Reshaping a nanobody against a Kriegella receiver domain

Our starting design is a nanobody that sits across a helix and a neighbouring strand of its target, the response regulator receiver domain-containing protein from Kriegella.

The target: MKSVVYIIDDNMVSEFATKMVLQQSSIACDIFSFDNAEIGLENFVDSIKKGKNIPDVILLDLNMPGMDGWDFLAQLKTIAYPKNKIAIYVLSTFTSAKTREKARSHELVAGLFERPLSKINAESILSEKTD

The starting nanobody: QVQLVESGGGLVQAGGSLRLSCAASGLTISRADMGWFRQAPGKEREFVAAILRGGITVYADSVKGRFTISRDNSKNTQYLQMNSLKPEDTAVYYCAAFEKTSGYGGRFFVYWGQGTQVTVSS

Co-folded model of the target and the binder:
Amino acid sequence: MKSVVYIIDDNMVSEFATKMVLQQSSIACDIFSFDNAEIGLENFVDSIKKGKNIPDVILLDLNMPGMDGWDFLAQLKTIAYPKNKIAIYVLSTFTSAKTREKARSHELVAGLFERPLSKINAESILSEKTD
Amino acid sequence: QVQLVESGGGLVQAGGSLRLSCAASGLTISRADMGWFRQAPGKEREFVAAILRGGITVYADSVKGRFTISRDNSKNTQYLQMNSLKPEDTAVYYCAAFEKTSGYGGRFFVYWGQGTQVTVSS
């Protein structure tokens, strides 16, 4: 069964770059992309309720208008879901020491990557589902 | 059903130009991210250029300044103008479309054309 991946990113160019690297990886996945965090959250909740197309991986941009990446994570903390089955990675164009520490210490965040996401990191993210 | 049909490939001398076309049916290109990829013998398929929803263009570093991507929404066709061609541009060129099932988000699909050969002789 293919991994289900969410991309939550309002920037058209960075969203495309992420989709492109995932499509070029040797590991097949089904990609759902959302250009704002509110719609991404709405679809996540719906997938849990229906038990269908639940993401295995969420690739989350930090900087979005309205609900940003940290706001999205705060909302997820209020939702019952199988936390050990869903890996959330944060993507950022600039990774300060503060941002790295915030991501490292966040209970929901599996990792942080600087943009652009590399093919090696994309394949690493997708292969971790086998463990 | 979605079809992407490339045309305009061929043999050209180094320094020459070609224009590739990709006519789409079964999807509306203005609602998709459209692109070109290429694959030389023995190499992995690599990104060349894309024109995104809203008209934003993206180019691989190796083609910037030489290639121009464009589209004509009324003909549902995208184009790749390739100038100052080099032997290393020799490859099969594939049209690609990246389309979501919903405008704001949802599952997306990638559609590929069959490819058109470009050969640049030295």

Numbering runs sequentially along each chain and follows no antibody scheme. Every structure and every effect on binding here is a computed estimate, and none has been measured.

On the helix, the target's F16 is surrounded by the binder's D33, F47, A50, L52 and F98, while the target's M20 meets the binder's framework at F37 and F47. The binder's D33, E44 and R53 form salt bridges with the target's K19, K119 and E15, respectively. Along the strand runs CDR3, whose G106 and F108 hydrogen-bond, backbone to backbone, with the target's S33 and I31. Each round edits the running best, which for now is this design.

Round 1. We begin with F98W, K100R and F108I, all in CDR3. Versus the running best, this variant is predicted to be a far weaker binder. Before, the binder's F98 lay against the target's F16, its K100 grazed the target's E15 and S33, and its F108 rested on the target's K19. Now there is no reliable placement, and we cannot tell which edit is responsible. None is kept.

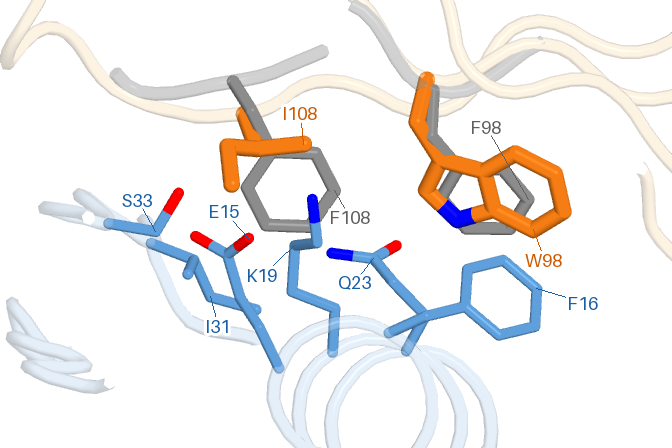
F108I and F98W, laid onto the earlier pose near the target's F16, K19 and I31, with old side chains gray, new ones orange and target residues blue. Throughout, dashed lines are the polar contacts of just the one model drawn; only those that persist from model to model count as bonds in the text.

Round 2. If you make K100F in this binder, predicted binding goes down. The lysine only brushed the target's E15 and S33, yet with phenylalanine the pose becomes uncertain. Perhaps a positive charge is useful near this acidic, polar patch even without close contact. Lysine stays.

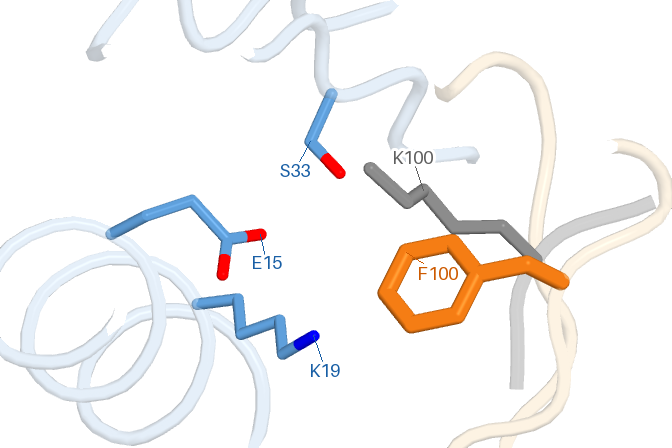
K100F beside the target's E15, K19 and S33.

Round 3. Under Y104R, F109T and V110L, all in CDR3, modelled binding is better. The binder's Y104 had no consistent partner, whereas R104 makes a backbone hydrogen bond with the target's D35 and lies against its I39. Position 109 has no stable contact before or after, and leucine at 110 leans on the target's Q23, as valine did. The new contacts are suggestive, but no edit is isolated. All three enter the running best.

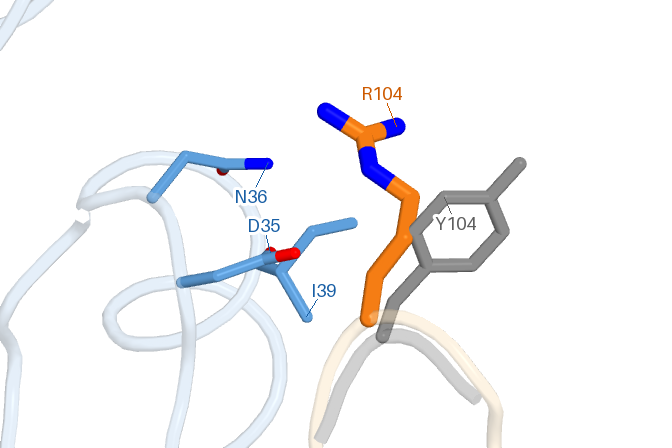
Y104R beside the target's D35, N36 and I39.

Round 4. A variant with L52G in CDR2, plus G105R and R107Y in CDR3, is predicted to show much weaker binding than the running best. The binder's L52 covered the target's M12, V13 and F16. Its G105 skimmed the target's S33 and F34, and its R107 engaged the target's D30, F32 and N53. The variant has no trustworthy pose. Lost hydrophobic cover, added bulk or a lost charge could each contribute, and we keep none of the edits.

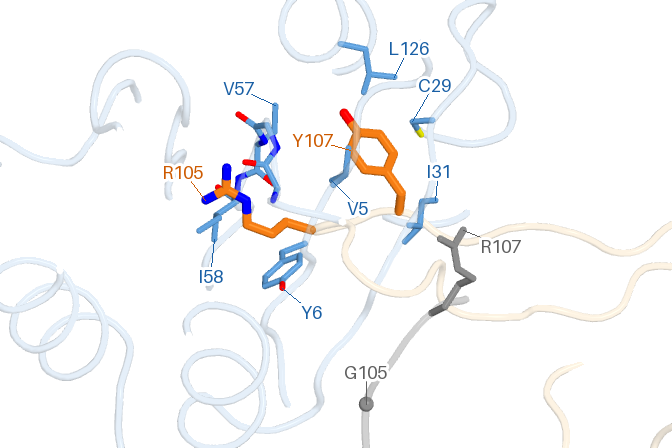
R107Y and G105R, laid onto the earlier pose near the target's C29, I31 and P55.

Round 5. In the R104K variant, the predicted interaction with the target is preserved. Arginine's backbone bond to the target's D35 and its contact with I39 give way to glancing contacts with the target's S33, F34 and D35. So those particular contacts may matter little here, at least while the positive charge remains. We stay with arginine.

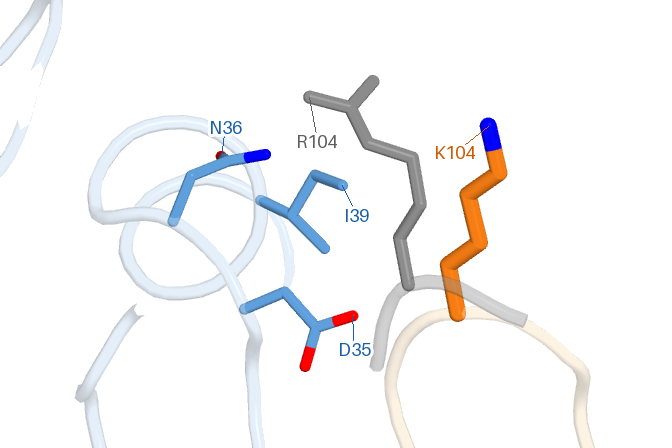
R104K beside the target's D35, N36 and I39.

Round 6. Next is L110N, and versus the running best it is expected to be the weaker binder. Leucine lay against the target's Q23. Asparagine turns up in a different pose, touching the target's M12 and hydrogen-bonding to the backbone of its D10 and M12. New hydrogen bonds need not mean progress, and a nonpolar side chain at 110 may help hold the original arrangement. Leucine stays.

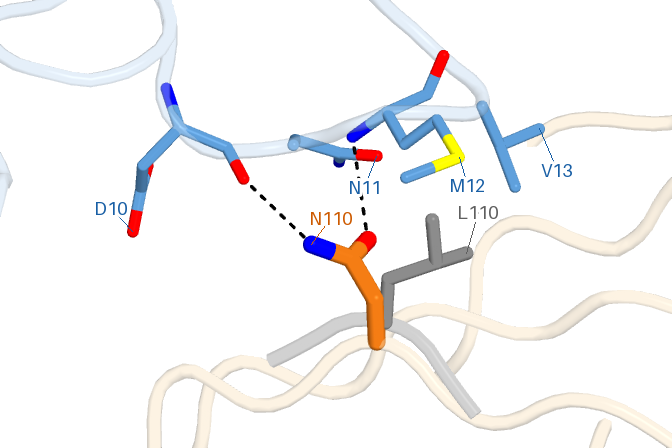
L110N, with the old binder laid onto the new pose, beside the target's D10, N11, M12 and V13.

Round 7. If you make L52W, expected binding goes down sharply. Leucine fitted against the target's M12, V13 and F16, and with tryptophan the nanobody finds no convincing position. Both side chains are hydrophobic, so the likely problem is the size and shape of the rigid double ring. We keep leucine.

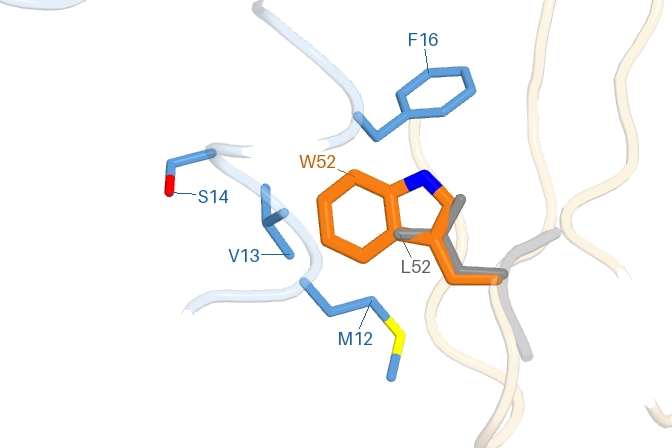
L52W, laid onto the earlier pose near the target's M12, V13 and F16.

Round 8. Under D33W in CDR1, I56V in CDR2 and F108Q in CDR3, predicted binding is far worse. The binder's D33 paired with the target's K19 and touched its F16, its I56 just reached the target's V13, and its F108 also lay on the target's K19. No dependable pose remains. Both of those contacts with the lysine change at once, and we cannot apportion the blame. All three edits are dropped.

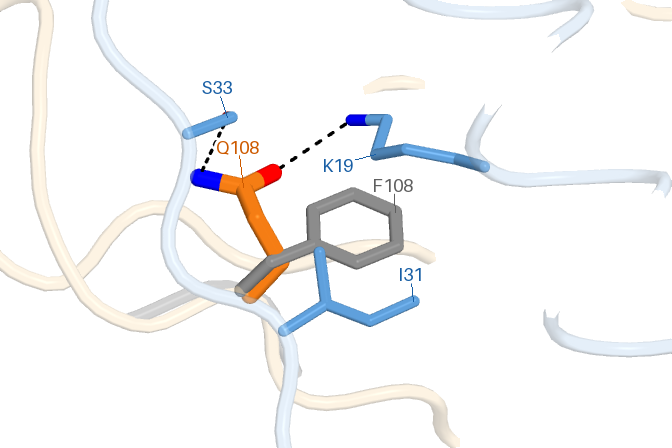
F108Q beside the target's K19, I31 and S33.

Round 9. The R107I variant is expected to show weaker binding than the running best. Isoleucine still rests on the target's F32, but it cannot make arginine's salt bridge to the target's D30 or its hydrogen bond to the target's N53. This site seems to use both the long stem and the charged tip of arginine, which we retain.

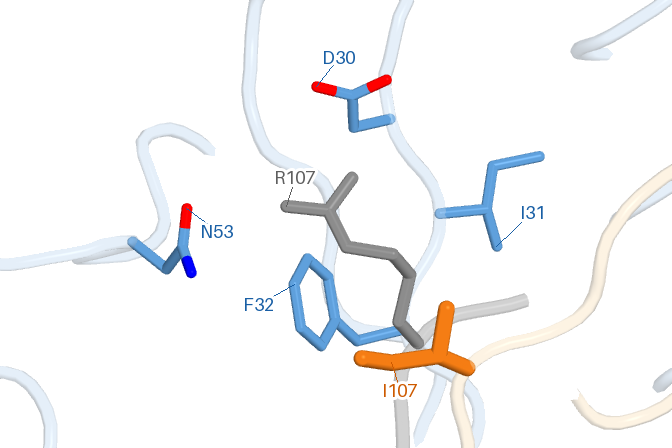
R107I beside the target's D30, F32 and N53.

Round 10. In the K100R variant, the modelled interaction is greatly strengthened. Lysine hardly reached the target's S33. Arginine hydrogen-bonds to both the backbone and side chain of that serine, and forms a salt bridge with the target's D35. The binder's R53 now pairs with that aspartate too. The charge is unchanged, so the gain probably comes from the reach and hydrogen-bonding geometry of the guanidinium group. K100R joins the running best.

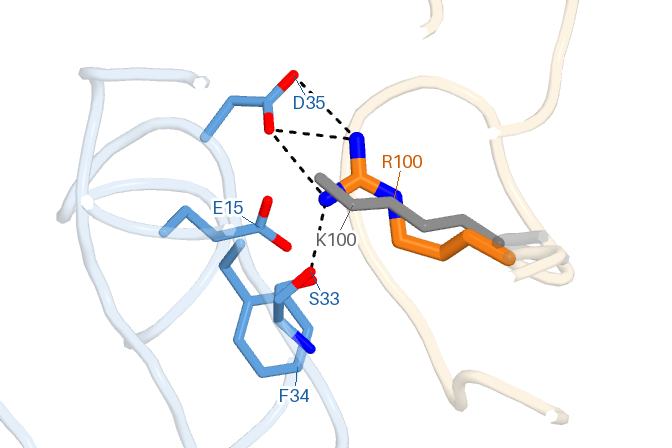
K100R beside the target's E15, S33, F34 and D35.

Round 11. R104K returns, now with R100 in place. Versus the running best, it is predicted to be an equally good binder. This time lysine keeps the backbone bond to the target's D35, and rests against both that residue and the target's I39. Either long, basic side chain appears to serve, and arginine remains.

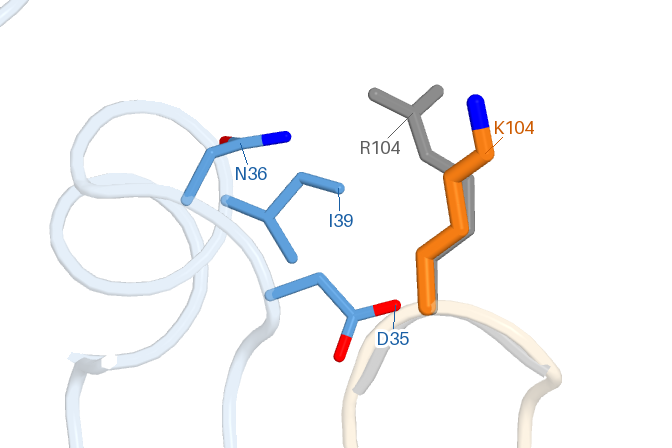
R104K beside the target's D35, N36 and I39.

Round 12. If you make R104G, G105A and R107L together, predicted binding goes down steeply. The binder's position 104 loses its hold on the target's D35 and I39, while its A105 makes only faint contacts. Leucine at 107 keeps the target's F32 but gives up its D30 and N53. Elsewhere, the binder's R53 and R100 both let go of the target's D35, and R100 loses a hydrogen bond to the target's S33. The damage spreads beyond the edited sites and cannot be assigned to one edit. None is kept.

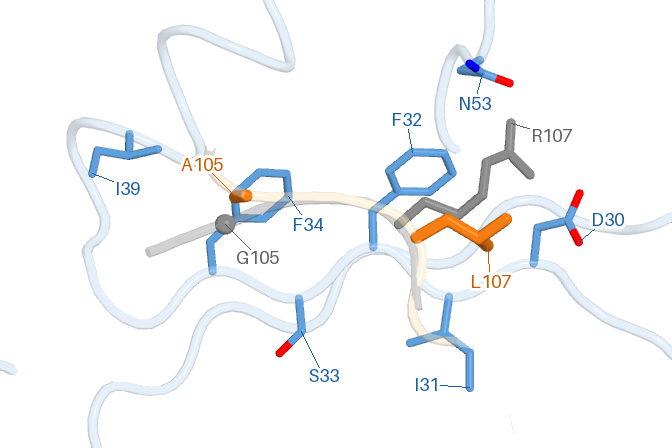
R107L and G105A near the target's D30, F32, F34, I39 and N53.

Round 13. Under D33F, computed binding is much worse. The aspartate sat uncomfortably close to the target's E15, but it also touched the target's F16 and formed a salt bridge with its K19. With phenylalanine, the complex cannot be placed reliably. The bridge, the small size or both apparently outweigh the nearby like charge. Aspartate stays.

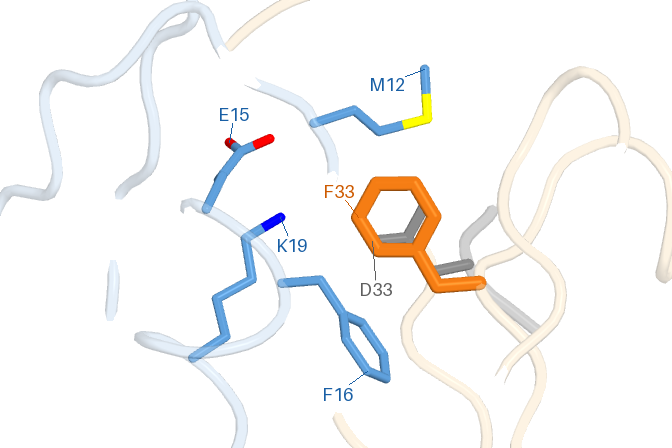
D33F beside the target's M12, E15, F16 and K19.

Round 14. The G106Y variant is predicted to show far weaker binding than the running best. Tyrosine keeps glycine's backbone bond to the target's S33 and adds contact with its F34. But the binder's R53 leaves the target's M12 and D35, and the binder's R100 loses a hydrogen bond to the target's S33. A local gain seems to cost the neighbours their fit, so glycine stays.

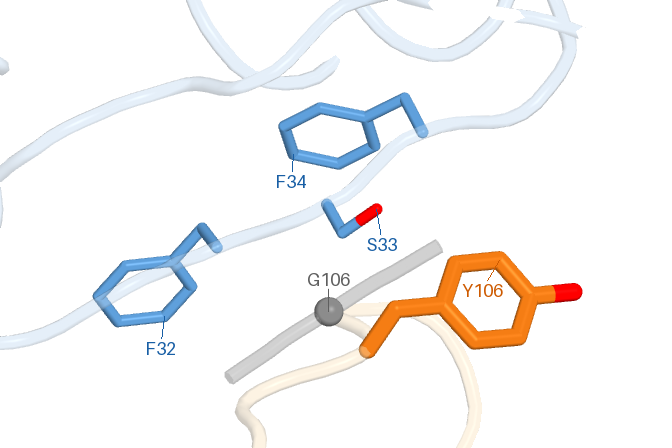
G106Y beside the target's F32, S33 and F34.

Round 15. In the G106T variant, the predicted interaction is severely weakened. Threonine only skims the target's strand, without glycine's backbone bond to S33. The binder's R53 and R100 lose their bridges to the target's D35, and R100 again loses a bond to the target's S33. With a smaller side chain also disruptive, the loop probably needs glycine's compactness or backbone freedom. We keep it.

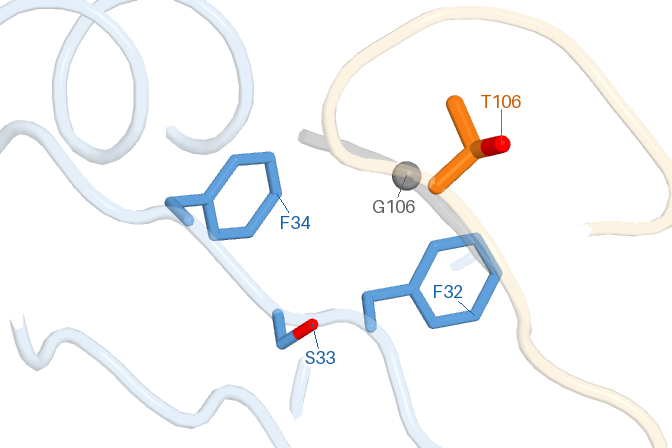
G106T beside the target's F32, S33 and F34.

Round 16. Now take F108I alone. Versus the running best, it is expected to be a far stronger binder. Phenylalanine lay against the target's E15, K19 and S33. Isoleucine keeps the latter two, trades E15 for the target's I31, and preserves the backbone bond to that residue. A compact, beta-branched side chain plausibly suits this strand pairing better. F108I joins the running best. Notice that both it and K100R appeared in round 1, which casts suspicion on F98W, although the background has changed and that edit is untested alone.

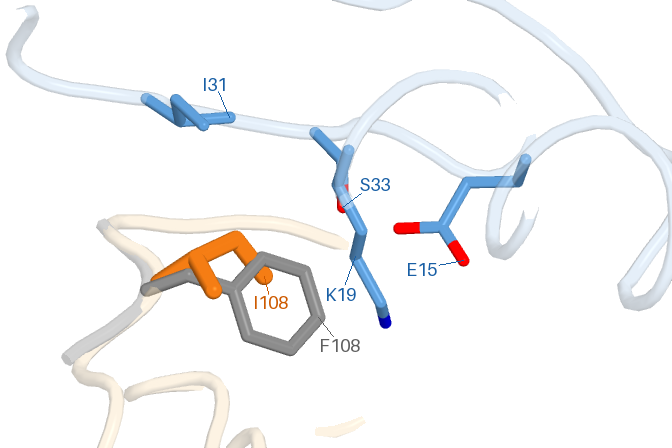
F108I beside the target's E15, K19, I31 and S33.

Round 17. If you make R100Y, modelled binding goes down. Tyrosine hydrogen-bonds to the target's E15 and K19, in place of arginine's links to the target's S33 and D35. The binder's D33 gains packing against the target's K19, but its R53 loses the target's M12 and D35. As in round 2, an uncharged ring seems a poor substitute for a basic side chain here. Arginine stays.

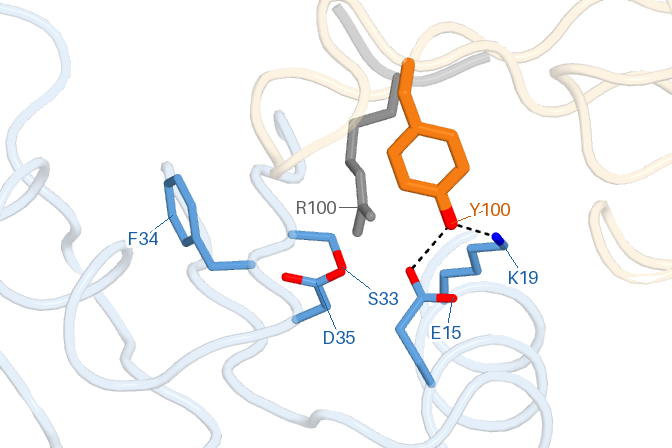
R100Y beside the target's E15, K19, S33 and D35.

Round 18. Under F98Y, predicted binding is essentially unaffected. Either ring lies against the target's F16 and K19, and the added hydroxyl finds no new partner. It appears to be tolerated without helping, so phenylalanine remains.

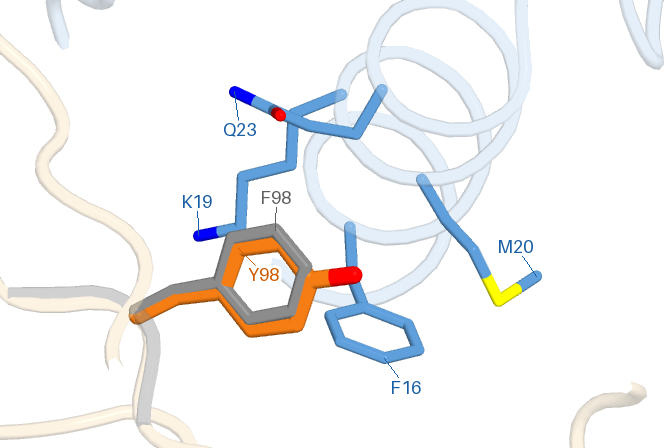
F98Y beside the target's F16, K19, M20 and Q23.

The best design overall comes from round 16 and carries K100R, Y104R, F108I, F109T and V110L. It is predicted to bind far better than the start, with a confidently modelled interface.

Its sequence: QVQLVESGGGLVQAGGSLRLSCAASGLTISRADMGWFRQAPGKEREFVAAILRGGITVYADSVKGRFTISRDNSKNTQYLQMNSLKPEDTAVYYCAAFERTSGRGGRITLYWGQGTQVTVSS

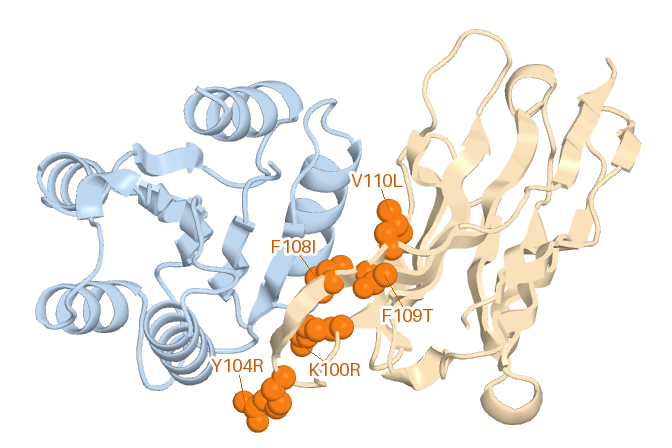
The whole final complex, with the target pale blue, the binder pale orange and side chains that differ from the start as orange spheres.

So what does this target want? On its helix, the predictions favor hydrophobic cover for M12, V13, F16 and M20, supplied by the binder's L52, F98 and framework aromatics. Position 98 accepts phenylalanine or tyrosine. They also favor the binder's D33 opposite the target's K19, and a nonpolar residue at 110 against the target's Q23.

Along the target's strand, they favor backbone pairing through glycine at the binder's 106 and isoleucine at 108. Arginine at 107 serves the target's D30, F32 and N53, and arginine at 100 serves its S33 and D35, with the binder's R53 sharing that aspartate. At 104, arginine and lysine do equally well.

The predictions argue against tryptophan at the binder's 52, aromatic rings at 33 or 100, asparagine at 110, removing the charge at 107, and replacing the glycine at 106. Above all, they favor edits that leave the network around the target's S33 and D35 intact.